The target is a MaoC-like domain-containing protein from Bhargavaea.

Target sequence: MTMQQLMIPVTVTSRQIEEYGHASGDLNPLHMDPEAAKKEGYRDQIVHGLLMMGICWSRITETLGQKPERLSAKFKDIVYPDEQLLLELEVSSDGEGTGSLTGPDGTVKVALEFGHKGGNP

Starting nanobody, numbered sequentially rather than by an antibody scheme: QVQLVESGGGLVQAGGTLKLSCAASGSISSFKIMAWYRQAPGKQRELVASITRLDYTFYADSVKGRFTISKDNAENTLYLRMNSLKPEDTAVYYCKAQRERGDGSIDYWGQGTQVTVSS

Predicted complex (target, then binder):
């Protein structure tokens, strides 16, 4: 099985967070209000986990040429607006794969598994 | 384990150029990411630049356009070319290499090299 490796730059802006919050209905102040997030100990507002998953899904779909039938994510660290992230993908010829969304220092923010077959490992 | 040894630091006047080297005791081609950090007196250590196994690079805004990170897999060496140096660049510069291990990572750090930029 031959594995292809790809690296895709990703950045999420405050505008994208605002648009996602209103479209999804997830208006939690931690995402929508930087000052509310700072009172809870974060350095800025934080990106929705599902927004990150959606962005990763879109990039994986572009890579495969079709939506994967499954995508799972583990959220390992907080993503802030304007962080320069890197989506690293390992994809087999049959469309099965793994990925990670990492910061410039190598910290993993989101770990991903995807493919065409459903079911538990 | 892997040892990292920085060299190339020194005293230079503002506007000058330095090239830092980080020699690894083993192969660097397998590291997920290598990076340069710096720490000025009384400040936290900060990421300056990084380069991935597939040569994707990142630069901190404060150095973008002035610094260039590169590596030479045959010589097992990471480089940082620093042009147009400013007094604000004065710091101890550290080399880091990161290897994947399970679903985590292992970091290797050098001991640092001093860069001093006089006005």
């Amino acid at each position: 099985m031959t594995m292809q490796q790809l690296m895709i730059p990703v950045t999420v802006t405050s505008r994208q967070i605002e648009e996602y919050g209103h479209a999804s209905g997830d208006l939690n102040p931690l995402h929508m209000d930087p000052e509310a997030a700072k009172k809870e100990g974060y350095r800025d507002q934080i990106v929705h986990g599902l927004l990150m998953m959606g962005i990763c899904w879109s990039r994986i779909t572009e890579t495969l040429g079709q939506k994967p039938e499954r995508l799972s994510a583990k959220f390992k660290d907080i993503v802030y607006p304007d962080e320069q992230l890197l989506l690293e993908l390992e994809v087999s010829s049959d469309g099965e794969g793994t990925g990670s969304l990492t910061g410039p220092d190598g910290t993993v923010k989101v770990a991903l598994e995807f493919g065409h077959k459903g079911g538990n490992p | 384990q892997v040892q990292l040894v920085e060299s190339g630091g020194g005293l230079v006047q503002a506007g000058g150029t330095l090239k830092l080297s980080c020699a690894a005791s083993g192969s660097i081609s397998s590291f997920k990411i290598m990076a340069w950090y710096r720490q000025a007196p009384g400040k936290q250590r900060e990421l300056v630049a990084s380069i991935t196994r597939l040569d994707y690079t990142f630069y901190a805004d404060s150095v973008k356009g002035r610094f260039t990170i590169s590596k030479d897999n045959a010589e097992n060496t990471l480089y940082l070319r620093m042009n147009s140096l400013k007094p604000e660049d004065t710091a101890v510069y550290y080399c880091k290499a990161q290897r994947e291990r399970g679903d985590g990572s292992i970091d290797y750090w050098g001991q640092g090299t001093q860069v001093t930029v006089s006005s």

All structures and outcomes here are computed rather than measured, so they may be mistaken.

The first variant is Tyr56Leu + Phe58Leu, in the binder's CDR2 loop. Tyr56 rests against target Pro9 and Leu86, and Phe58 against target Gln84 and Pro104. Computed binding goes down sharply, so the starting design remains the parent. The variant cannot be placed reliably on the target. Leucine may be too small to replace these rings, though either change could be responsible.

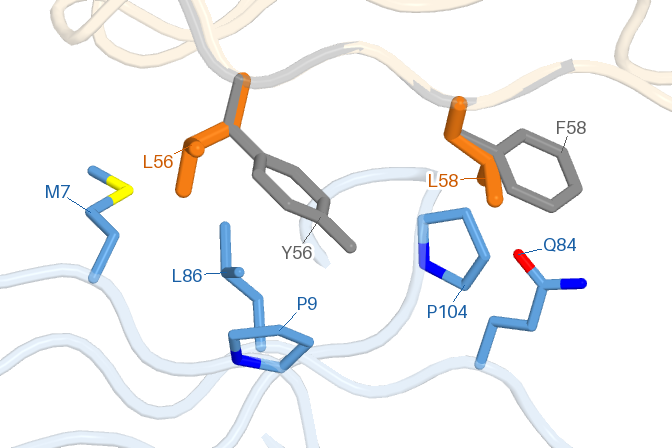
Tyr56Leu + Phe58Leu overlaid on the parent's pose, with old side chains gray, new ones orange, and target residues, including Pro9, Leu86 and Pro104, blue. These views use one predicted model apiece and draw its polar contacts as dashes; a bond that most other predictions lack is treated as absent in the text.

Leu54Phe + Tyr56Leu alters the same tyrosine along with binder Leu54, which lies against target Gln5 and Met7. This variant scores far below the parent. No dependable binding arrangement emerges, and the shared Tyr56Leu becomes a suspect without being isolated.

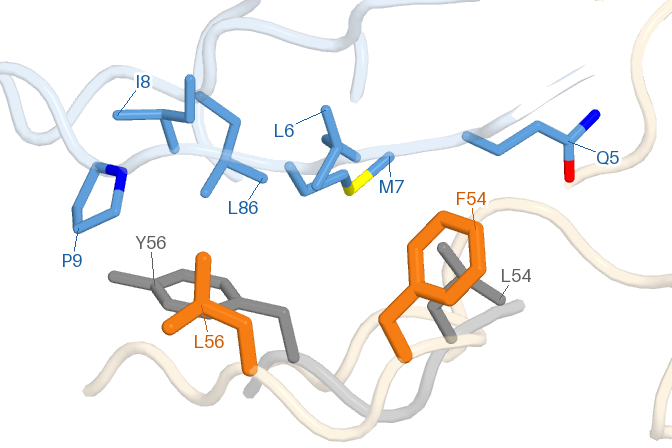
Leu54Phe + Tyr56Leu beside target Gln5, Met7, Pro9 and Leu86.

In Ser50Gly + Asp103Glu, the binder's original serine hydrogen-bonds to the backbone of target Pro104, while its CDR3 aspartate only grazes target Lys76. The pair is predicted to impair binding severely. The binder's position becomes uncertain, plausibly because glycine has no hydroxyl to make that bond.

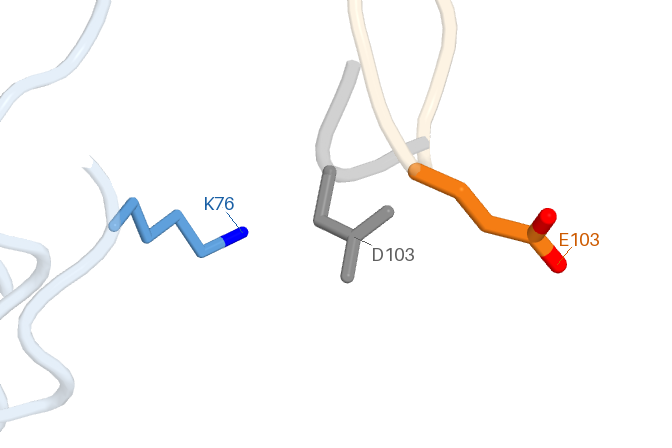
Asp103Glu near target Lys76, overlaid on the parent's pose.

Lys32Arg changes a CDR1 lysine that lightly brushes target Glu88, Thr102, Gly106 and Val108. The modelled interface improves greatly, and this variant becomes the parent. Arg32 lies against target Glu88 and forms a salt bridge with it. Elsewhere, binder Leu54 gains contact with target Leu6, and binder Gln98 settles against target Gly106, hydrogen-bonding to its backbone. Since the charge is unchanged, the benefit probably comes from arginine's longer reach and broad guanidinium group, which pairs well with a carboxylate.

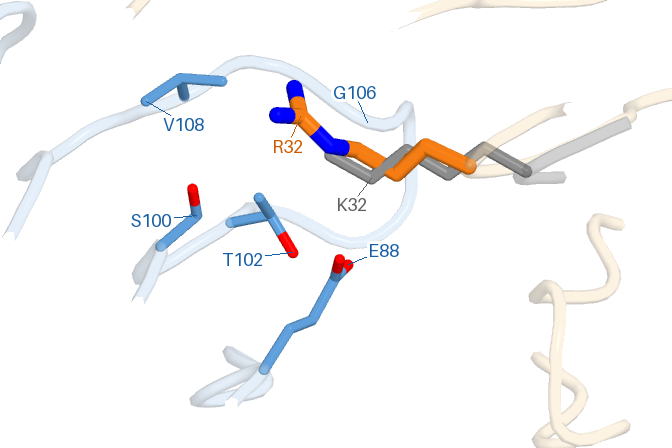
Lys32Arg with target Glu88, Thr102, Gly106 and Val108.

Next comes Leu54Phe + Phe58Val. Binder Leu54 now touches target Gln5, Leu6 and Met7, while Phe58 covers target Gln84 and Pro104. Computed binding falls steeply. There is no trustworthy complex to inspect, but phenylalanine could crowd the target strand, or valine could leave Pro104 poorly covered.

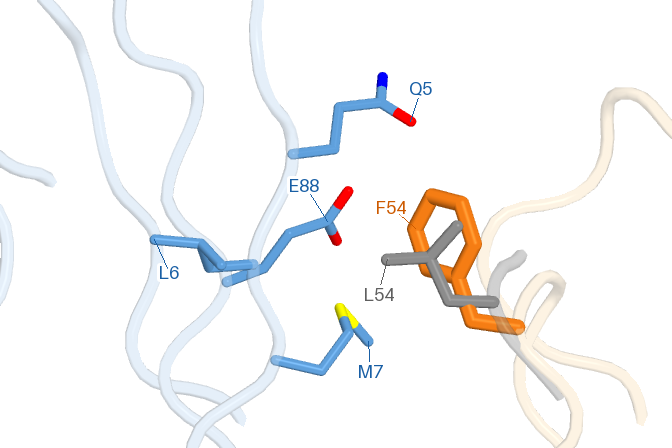
Leu54Phe beside target Gln5, Leu6 and Met7.

Arg32Ile replaces the binder arginine paired with target Glu88. It scores far below the parent. The variant finds no convincing placement, consistent with a short, branched hydrocarbon being unable to make the salt bridge.

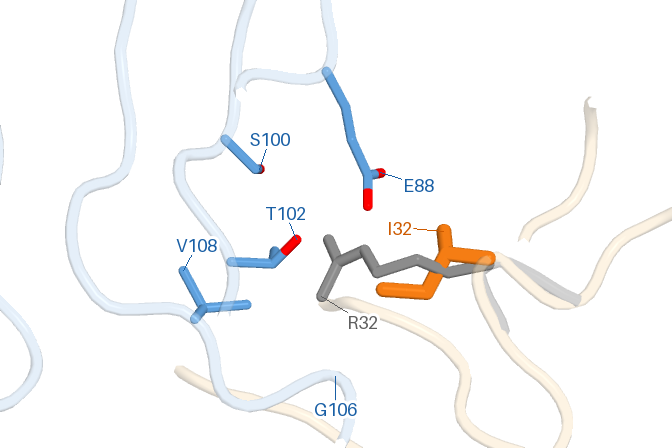
Arg32Ile on the parent's pose, near target Glu88 and Thr102.

Tyr56Arg + Gln98Asp involves two binder loops. In this parent, Tyr56 hydrogen-bonds to the backbone of target Met7 and contacts Met7, Pro9 and Leu86, while Gln98 bonds to the backbone of target Gly106. The modelled interface deteriorates badly, leaving the new contacts unclear. Arginine may suit the nonpolar patch poorly, and aspartate would bring negative charge toward the loop carrying target Asp105, but the effects cannot be separated.

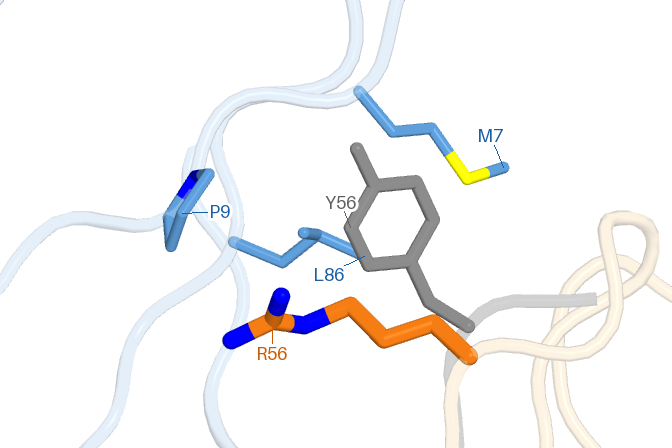
Tyr56Arg with target Met7, Pro9 and Leu86.

Arg32Met puts a long, flexible, neutral side chain in place of the binder's partner for target Glu88. Computed binding goes down by a wide margin, and the binder has no reliable position. Together with the isoleucine result, this suggests that hydrophobic contact cannot stand in for arginine's charged tip.

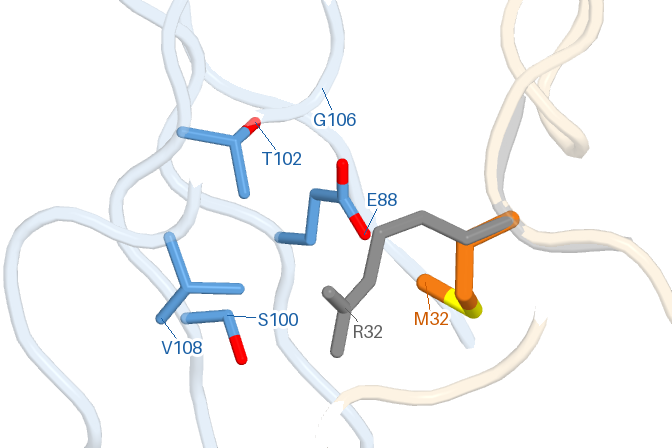
Arg32Met overlaid on the parent's pose, near target Glu88 and Val108.

Leu54Pro changes the binder leucine that spans target Gln5, Leu6 and Met7. The variant scores below the parent. Pro54 keeps only Met7, binder Gln98 lets go of target Gly106, and binder Asp103 loses a salt bridge to target Lys74. New contacts, from binder Arg53 to target Gln5 and from binder Arg101 to target Glu88 and Thr98, do not compensate. Such scattered effects suggest that proline's rigid backbone shifts how the binder sits.

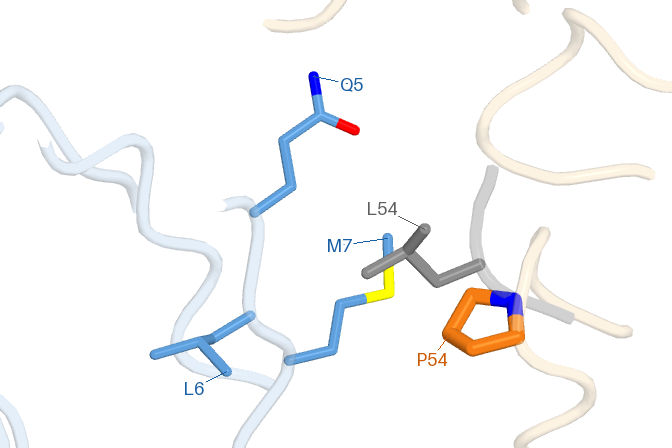
Leu54Pro beside target Gln5, Leu6 and Met7.

Ser50Gln + Gly104Asn replaces the binder serine bonded to target Pro104 and a binder glycine that skims target Lys76 and Val108. A large loss of binding is predicted, with no well-defined complex. Glutamine may be too long for the serine's place, although losing the glycine's flexibility could also matter.

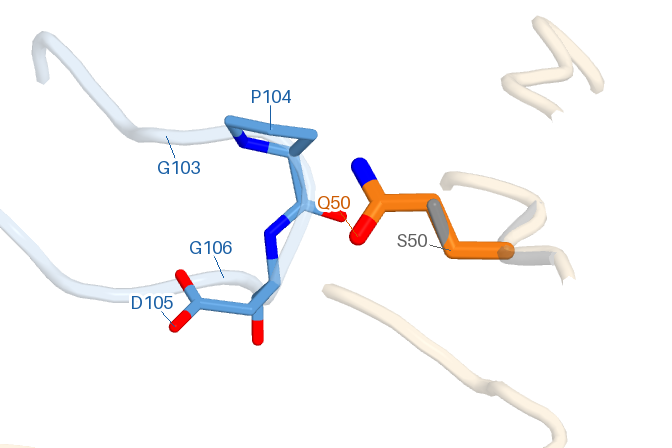
Ser50Gln on the parent's pose, beside target Gly103 through Gly106.

Ser50Ala removes just the binder hydroxyl that bonds to the backbone of target Pro104. Computed binding drops sharply. The binder can no longer be positioned with confidence, and so small a change points strongly to that hydrogen bond as an anchor.

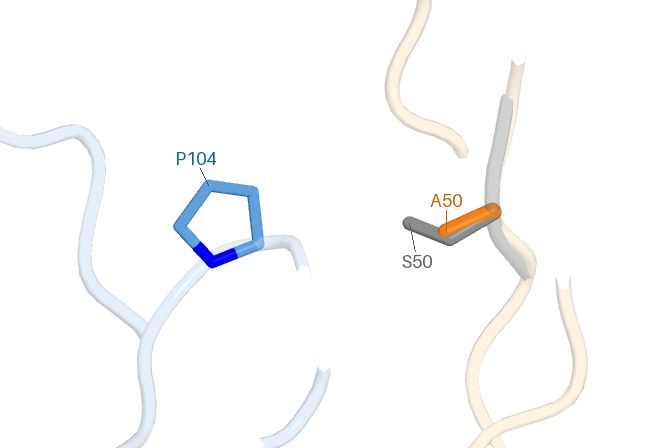
Ser50Ala and target Pro104, shown on the parent's pose.

In Arg32Gln + Thr52Asp, the binder's outgoing arginine pairs with target Glu88 and its threonine touches target Met7. The result scores far below the parent. No credible arrangement is found. Glutamine cannot form a salt bridge, and aspartate would put charge against a nonpolar side chain, so both may contribute.

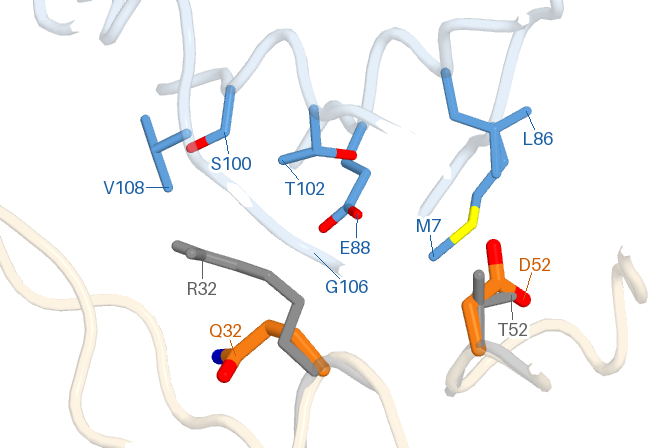
Arg32Gln + Thr52Asp on the parent's pose, with target Met7, Leu86 and Glu88.

Leu54Tyr + Tyr56Trp enlarges two binder residues, the first lying along target Gln5 to Met7 and the second against target Met7, Pro9 and Leu86. The modelled interface deteriorates. Tyr54 retains Gln5 and Met7 but loses Leu6, while Trp56 keeps the nonpolar contacts without the hydrogen bond to Met7's backbone. Larger rings seem to be accommodated, but with a less exact fit.

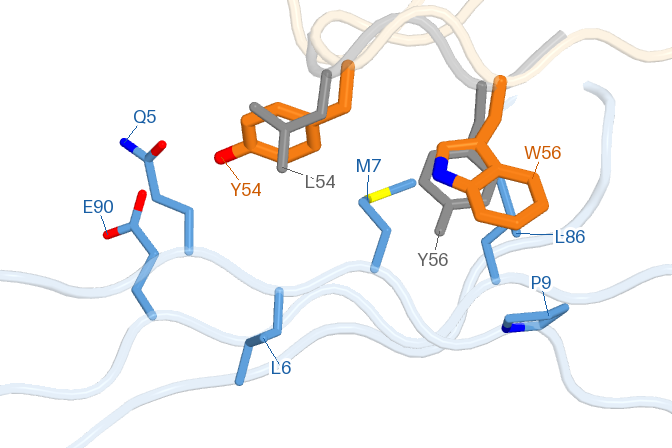
Leu54Tyr + Tyr56Trp with target Gln5, Leu6, Met7, Pro9 and Leu86.

Ser50Pro returns to the binder serine that engages the backbone of target Pro104. It is predicted to impair binding heavily, and the placement is unreliable. Like glycine, alanine and glutamine, proline lacks serine's short hydroxyl side chain, and it may also distort the binder's backbone.

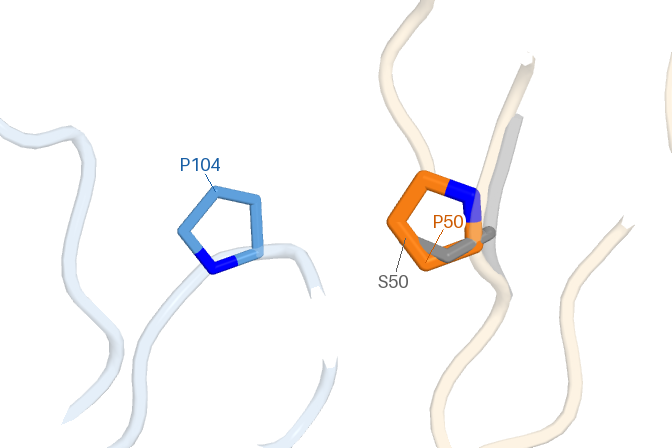
Ser50Pro near target Pro104, overlaid on the parent's pose.

Ile33Leu swaps a CDR1 residue touching target Gly106 for its isomer. Computed binding goes up, and the change joins Arg32 in the parent. Leu33 contacts target Asp105 instead. Moving the branch point farther from the backbone may let the side chain fit this target loop more comfortably.

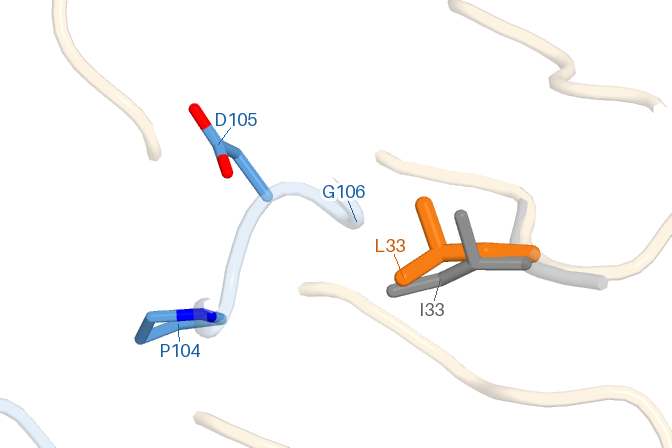
Ile33Leu beside target Pro104, Asp105 and Gly106.

Arg53Asn + Glu100Lys changes a binder arginine in marginal contact with target Gln5 and a CDR3 glutamate with no consistent target partner. The variant scores above the parent, and both changes are carried forward. Asn53 hydrogen-bonds to target Gln5, and Lys100 forms a salt bridge with target Glu90. Positive charge plausibly suits this acidic area, where Glu100 sits near target Glu88 in the starting design, but neither change can be credited alone.

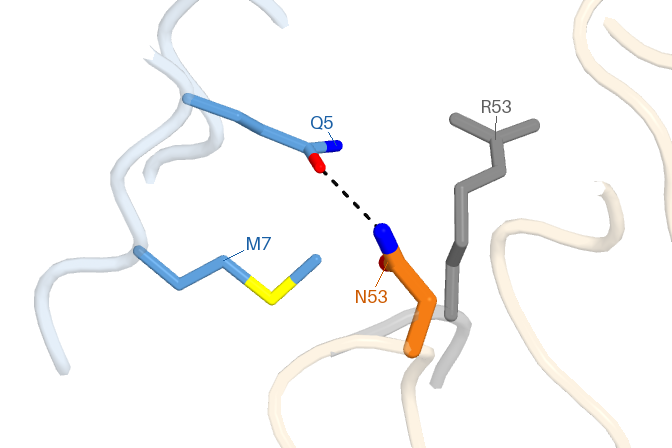
Arg53Asn with target Gln5 and Met7.

Thr52Val exchanges a hydroxyl for a methyl group on the binder residue resting against target Met7. Computed binding goes down. Val52 touches both Met7 and Leu86 of the target, but binder Asn53 loses its bond to target Gln5, and binder Leu54 leaves target Gln5 and Leu6. Threonine's hydroxyl may help hold the loop in a shape that serves its neighbours.

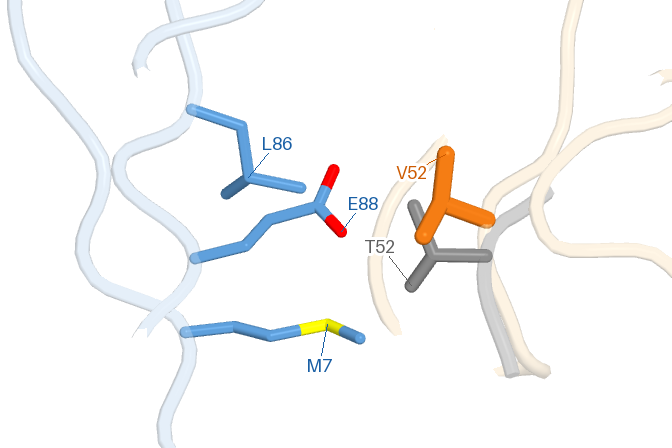
Thr52Val near target Met7, Leu86 and Glu88.

Leu33Gln introduces an amide where the binder's leucine meets target Asp105. Predicted binding is essentially unchanged, and the parent is retained. Gln33 hydrogen-bonds to the backbone of target Pro104, apparently an even trade for the lost packing.

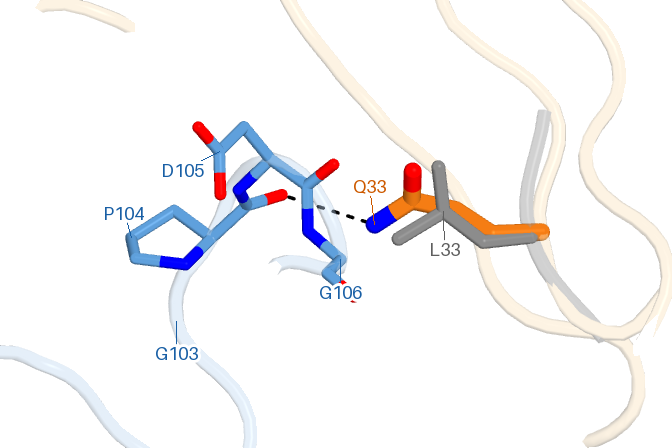
Leu33Gln beside target Gly103 through Gly106.

The best design is Lys32Arg + Ile33Leu + Arg53Asn + Glu100Lys, which scores far above the start and has a confidently modelled interface.

Final sequence: QVQLVESGGGLVQAGGTLKLSCAASGSISSFRLMAWYRQAPGKQRELVASITNLDYTFYADSVKGRFTISKDNAENTLYLRMNSLKPEDTAVYYCKAQRKRGDGSIDYWGQGTQVTVSS

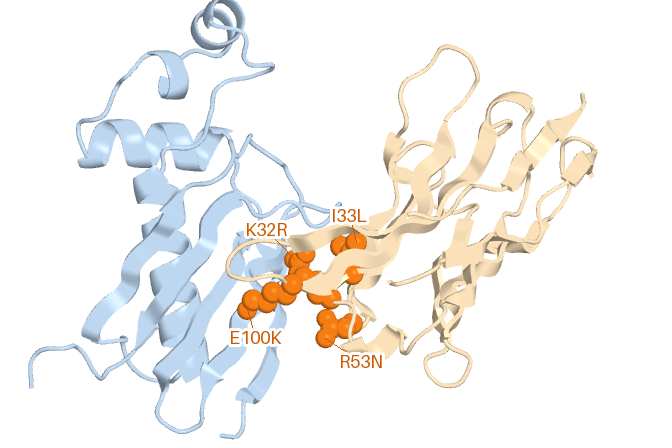
The whole final complex, with the target pale blue, the binder pale orange, and side chains that differ from the start as orange spheres.

For this target, the predictions favor positive charge facing the acidic strand that carries Glu88 and Glu90. The clearest preference is arginine at binder position 32, where lysine, isoleucine and methionine all score far lower. Binder Lys100 pairs with target Glu90, though its benefit is seen only together with Asn53, which bonds to target Gln5.

At the target loop from Pro104 to Gly106, the predictions favor keeping binder Ser50 for its backbone hydrogen bond, with either leucine or glutamine at position 33. Binder Leu47, Phe58, Lys96 and Gln98 also meet this loop, and binder Asp103 pairs with target Lys74 and Lys76, although none of these is tested alone.

Along target Gln5 to Pro9 and Leu86, the favored binder residues are Thr52, Leu54 and Tyr56, which combine nonpolar contact with a backbone hydrogen bond from the tyrosine. The modelled results argue against proline at 54 and valine at 52, and every paired change that replaces Tyr56 or Phe58 also scores lower. Above all, they advise against giving up the hydroxyl of Ser50 or the charged tip of Arg32.